# A minibinder on the helical face of alkyl hydroperoxide reductase

The binder covered a largely helical surface of a bacterial alkyl hydroperoxide reductase, lined with methionines, tyrosines and aliphatic side chains, with an arginine at one edge.

Target sequence: MADPLKPYRRWFMAAAIYNLLWGAAATLFPLWFYRIGGLDQRLPTPLFQSIGMMVGVYAYGYYLLAKDPIRYCGMVWVGLAGKLFGPIGFLFSAWQGTLPWSFGWINLTNDVIWLPAFIAFAWKYARHPLNGHVK

Starting binder sequence: NEVIRQFLEGLKVVREIFERRRRENPGSDDPEDDEFLALLLIILGHYVVFMAYLEMVEELRRRQ

The two are predicted to dock like this:
């Protein structure tokens, strides 16, 4: 019972590490993704690299959540916004033909598989004003 | 690479803003400062993506 937060710490740390590594790879080695991952050349390399940098900077917020989930619990709402808007933006771009549907695997692994843990934590711990925190 | 350069320039701006905040608010709590830095970084990331997207749209428009 002493560790109701332990699963969430692990999920947040895993999210931080994944975002950092994926973001760095996408930013520094975008052509590798095109060659190995089968990405359509229609996506401009600068746009893909910028997405990598954006994904990478979220890693810091997720690291804070892993470090002290209660102290930094507000960051879970920021993370949820990012993980919701990513798939939404992808769907619009894919419908308009500017992104290939194969890009959907990136949204699945970057955002969707993490949502249950983020939502559960937010519901259990972050919707209370704990808080005294925000004086 | 232009996008990486823009991101690095933005990081310098983020650092300047963060350091100014710390100088002007020496009593601030470390968690508040950490959250502020995280939000600045996220804003920068979204800004760089938005600017790259606009460049793509302009390029497509020029090609008809």

All structures and outcomes here were computed rather than measured, and real binding may differ. Each step altered the template, meaning the best version of this two-helix, 64-residue binder so far, and was judged against it.

## The contact faces of the two helices

Step 1, L39->P, underperformed in silico. In the binder's second helix, L39 had rested against target V78, whereas proline found no lasting partner, and nearby L41 lost target V57. Proline lacks a backbone amide hydrogen and probably disturbed the helix.

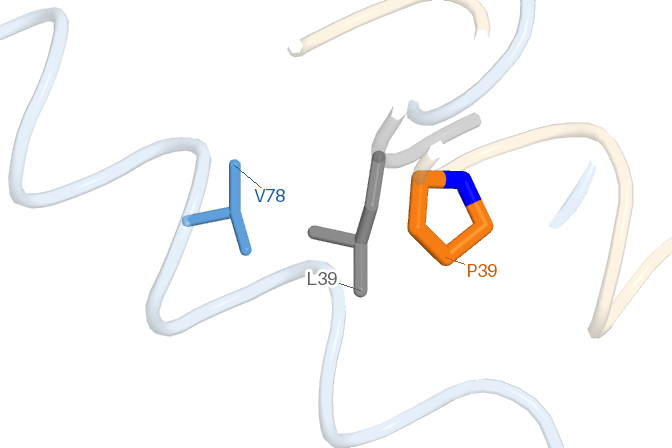
L39->P beside target V78, with the old side chain gray, the new one orange and the target blue. Only one of the repeated predictions is pictured each time, with dashes for its possible hydrogen bonds; the description keeps to bonds found in a majority of the models.

Step 2, F7->M/E35->D/V48->S/Y53->W, was predicted to destabilize the complex severely. In the template, F7 covered target M53 and V57, E35 met target Y72 and M75, and V48 touched target S50. Smaller side chains may have loosened this packing, but the variant could not be placed reliably.

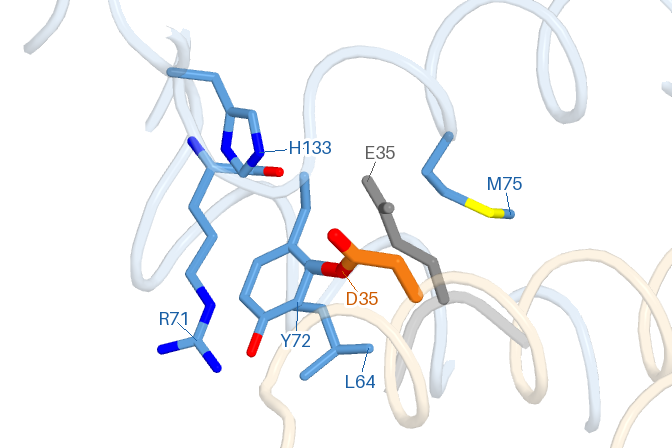
E35->D among target L64, R71, Y72 and M75.

In step 3, V3->I/F7->N/G45->N/A52->L was expected to hurt greatly. No dependable binding arrangement emerged. Both asparagines put polar amides where the binder had faced the target's greasy M53, M54 and V57, a plausible cost, though the added bulk at positions 3 and 52 could also have mattered.

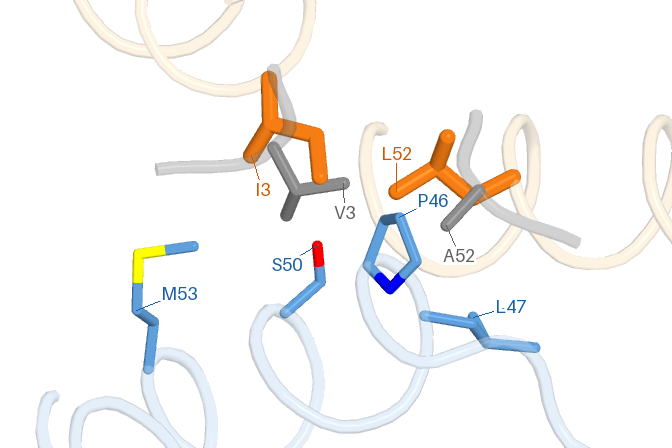
A52->L and V3->I with target P46, L47, S50 and M53.

Step 4, F7->A/L37->A/A38->I/M56->F, also underperformed by a wide margin. The alanines removed side chains that had covered target M53, V57 and Y60, while isoleucine may have crowded the space beside target Y60 and M75. The new geometry was too uncertain to confirm either idea.

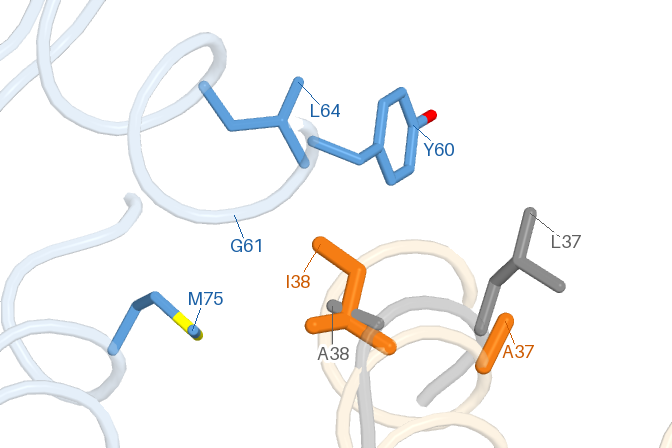
A38->I and L37->A near target Y60, G61, L64 and M75.

N1->Y/A38->D/I42->H/A52->I, step 5, was predicted to be strongly deleterious, and the binder's position was left unresolved. N1 had hydrogen-bonded to target Q49, while A38 and I42 lay against target Y60 and Y58, respectively. Burying polar groups at those two sites would probably be costly, because they must shed water.

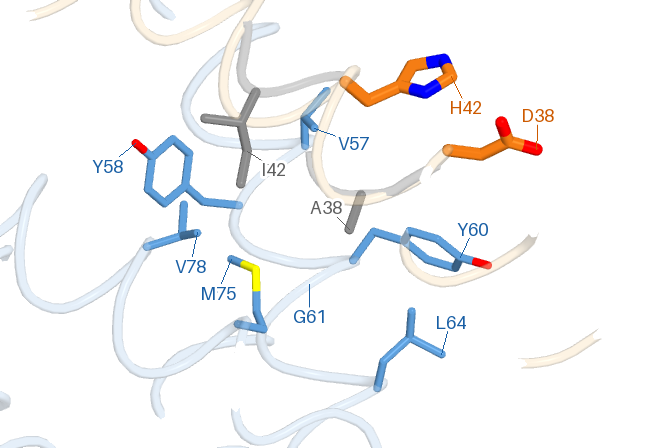
I42->H and A38->D amid target Y58, Y60, M75 and V78.

## Around target S50

Step 6, V48->T, was predicted to be neutral, and the starting design remained the template. Threonine resembles valine in shape and kept the contact with target S50, suggesting that this site tolerated a hydroxyl.

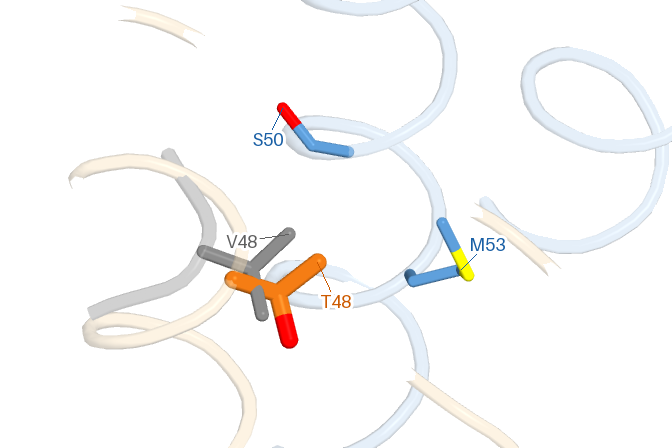
V48->T beside target S50 and M53.

Step 7, V3->P, outperformed the template in silico and was carried forward. Valine had touched target P46, S50 and M53; proline kept only P46, while binder I4 gained target M53. Proline often suits a helix's first turn, where no amide hydrogen is needed, so it may have steadied the start of the first helix.

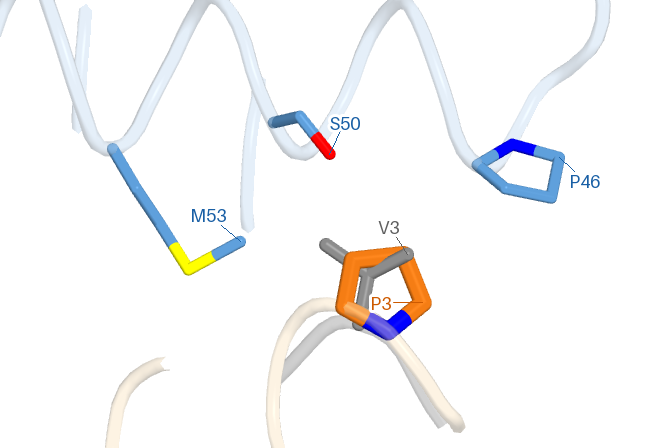
V3->P with target P46, S50 and M53.

## Toward target Y60, R71 and Y72

Step 8, D34->V/L37->F/A38->M/V48->F, was expected to hurt. Valine could not keep the hydrogen bonds from D34 to target Y60 and Y72, and the phenylalanines only grazed target Y60 and S50. M38 reached target V57 and G61 but gave up target M75. Extra hydrophobic bulk apparently did not repay these losses.

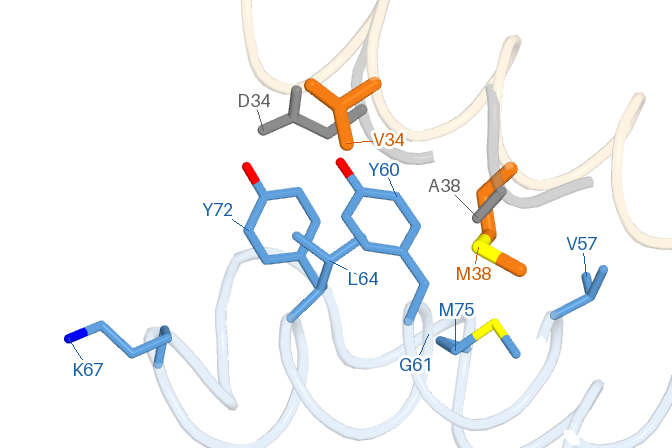
A38->M and D34->V among target V57, Y60, G61 and Y72.

Step 9, D30->E/P31->A/L60->Q/R63->Q, was predicted to stabilize the complex and became the template. Like proline, A31 lay against target R71 and Y72, and E30 now brushed that arginine. Binder positions 60 and 63 had no lasting target contact before or after. Such small differences did not explain the gain or single out a replacement.

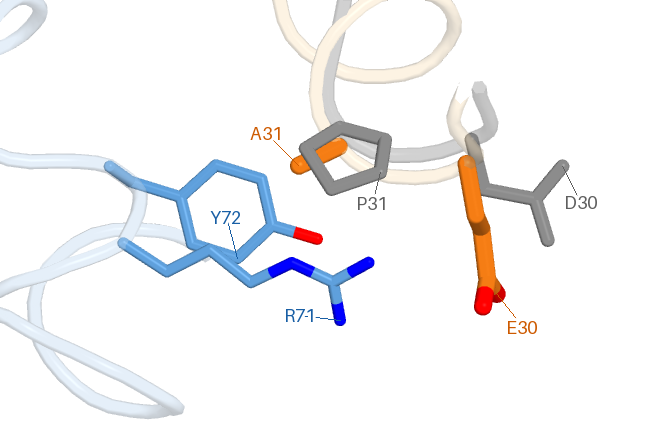
P31->A and D30->E beside target R71 and Y72.

In step 10, D29->Y/L39->Y/L41->W/V49->Y underperformed in silico. The salt bridge from binder loop residue D29 to target R71 disappeared. Y39 reached target M75 as binder E35 and A38 lost it, W41 stayed on target V57, and Y49 traded target S50 for L47. The rings seemed mostly to redistribute packing while a charge pair was sacrificed.

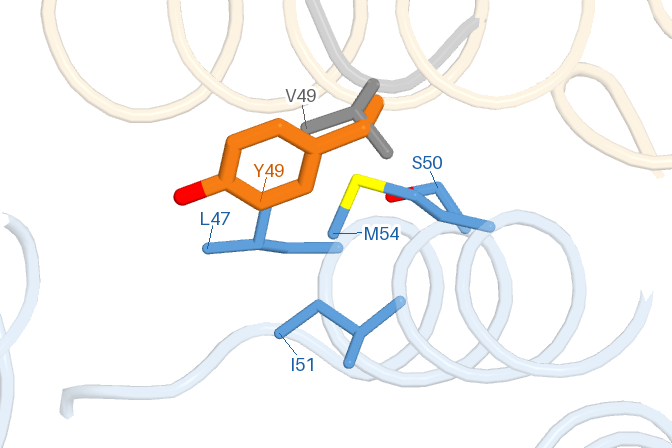
V49->Y with target L47, S50, I51 and M54.

## Along the helices and their flanks

Step 11, F18->D, was expected to make little difference and was not kept. Neither side chain at this first-helix position engaged the target steadily, which may explain why so drastic a chemical change was tolerated.

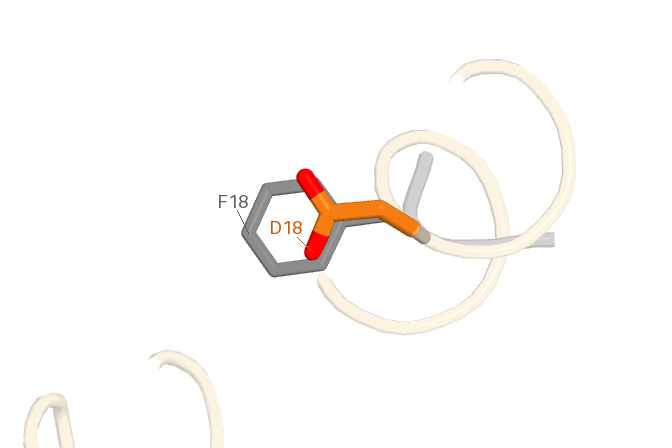
F18->D, with no target residue near enough to draw.

Step 12, N1->Y/F7->I/D34->A/L37->M, was predicted to be highly deleterious. It removed both the ring covering target M53 and V57 and the carboxylate that hydrogen-bonded to target Y72. Either loss could have contributed, but no trustworthy model of the new contacts emerged.

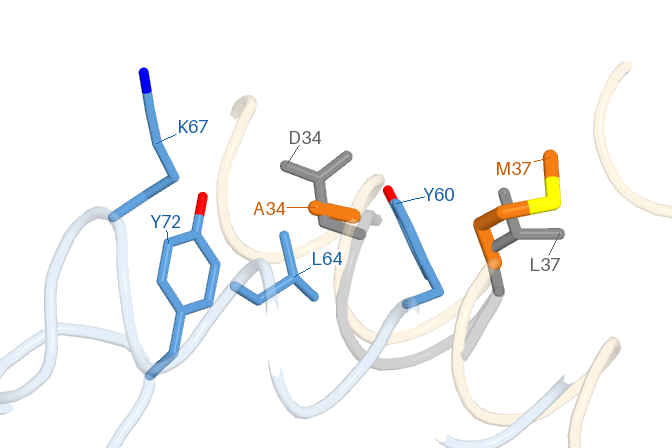
D34->A and L37->M near target Y60, L64, K67 and Y72.

A31->N/E35->K/L37->M/L41->H, step 13, heavily underperformed in silico, and its placement was uncertain. E35 had lain along target Y72 and M75, so lysine may have brought positive charge too near target R71. Histidine was probably also a poorer partner than leucine for target V57.

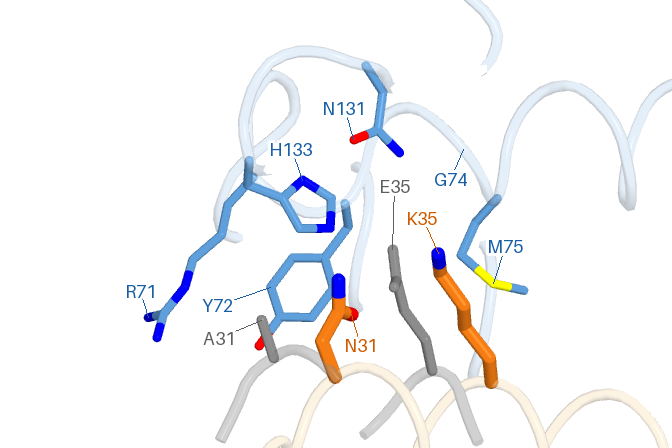
E35->K and A31->N, laid onto the earlier design's pose, near target R71, Y72 and M75.

Step 14, A31->W/I42->V/G45->V/M56->Y, was predicted to destabilize the complex. W31 retained alanine's partners, V42 added target V78, V45 pressed against target M54 and V57, and Y56 hydrogen-bonded to the backbone of target T98. However, binder L39, L41 and V48 lost their packing, suggesting that local gains came at the expense of the helix's overall fit.

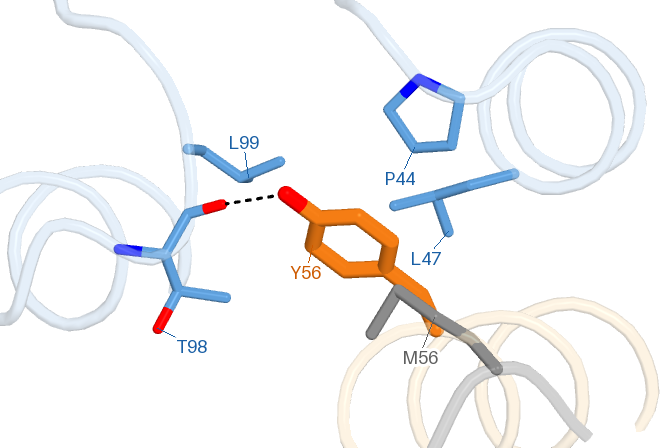
M56->Y among target P44, L47, T98 and L99.

Step 15, E2->S/Q6->M/S28->A/D33->N, was expected to help and gave the new template. None of these positions held a lasting target contact in either version, so the contacts offered no explanation. Removing two negative charges or changing local backbone preferences may have acted indirectly.

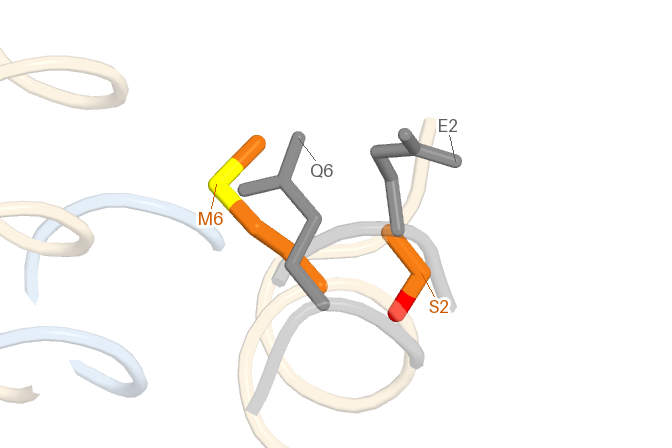
E2->S and Q6->M, with no target residue close enough to show.

In step 16, I4->Y/D34->M/E35->Y/L37->M underperformed in silico. Y4 formed hydrogen bonds to target Q49 and the backbone of target T27, Y35 added target G74, and M37 stayed on target Y60. Yet position 34 lost its hydrogen bond and packing with target Y72, and A38 left target M75, losses that may have outweighed the additions.

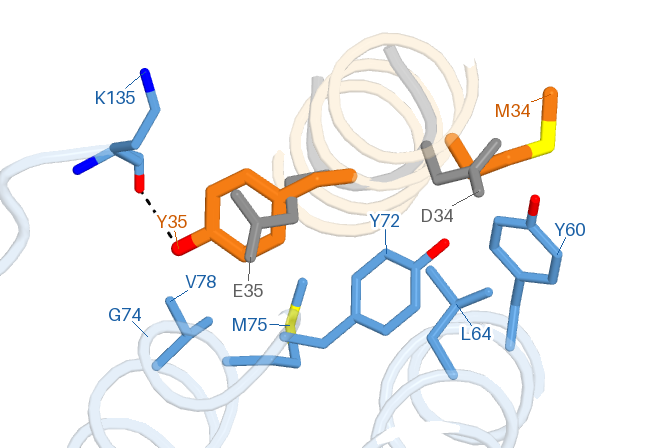
E35->Y and D34->M with target L64, Y72, G74 and M75.

Step 17, F7->Y/E32->L/L41->F/A52->Q, was predicted to destabilize the complex greatly. F41 kept target V57 and Q52 added target P46, but binder P3, I4 and Y7 all lost their hold on the target. Tyrosine's hydroxyl may have suited the nonpolar site poorly, although the other replacements could also have dislodged the first helix.

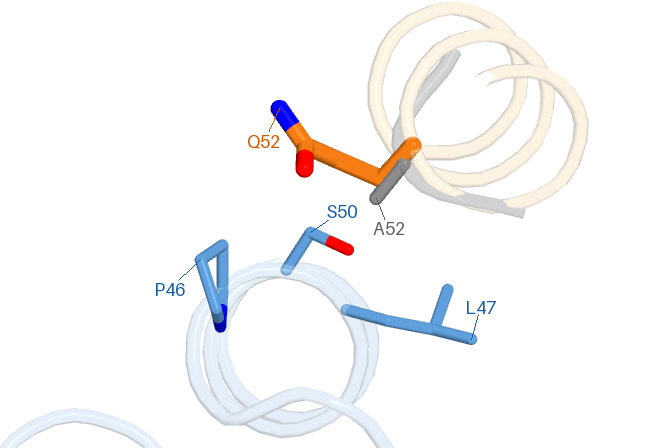
A52->Q beside target P46, L47 and S50.

## The whole interface

The best design combined steps 7, 9 and 15 and far outperformed the start in silico. In its confidently modelled interface, the unchanged binder residues Y53 and M56 also reached further: Y53 hydrogen-bonded to target S93 and T98, and M56 extended to target T98 and L99.

Final binder sequence: NSPIRMFLEGLKVVREIFERRRRENPGADEAENDEFLALLLIILGHYVVFMAYLEMVEEQRRQQ

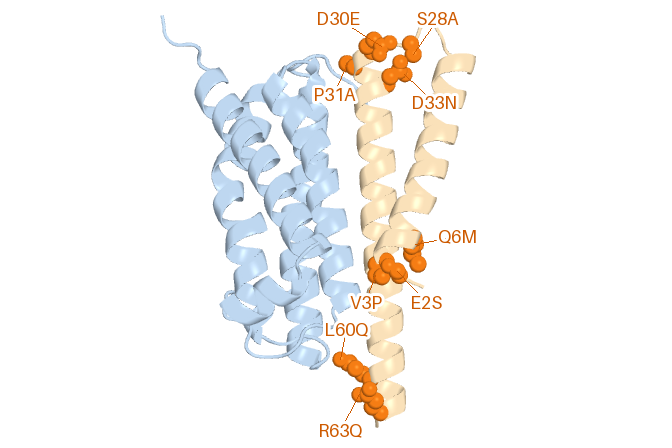
The final complex, with the target pale blue, the binder pale orange and side chains that differ from the start as orange spheres.

The predictions favored a first helix beginning with P3, with hydrophobic I4 and F7 covering target T27, M53 and V57. Every variant lacking F7 fared far worse, though each carried other replacements too. On the second helix, they favored aliphatic L37, L39, L41, I42 and V49, small residues at 38, 45 and 52, valine or threonine at 48, and M56 against the target's loops. Polar side chains were best kept where they had partners: D29 with target R71, D34 with target Y72, H46 with target Y58, and Y53 with target S93 and T98.

The predictions disfavored proline within the second helix at position 39, along with combinations that put polar groups on the hydrophobic face, removed the D29 or D34 pairings, or loaded the interface with larger side chains. They favored leaving the central contact residues intact and adjusting the helix ends, loops and positions outside the interface.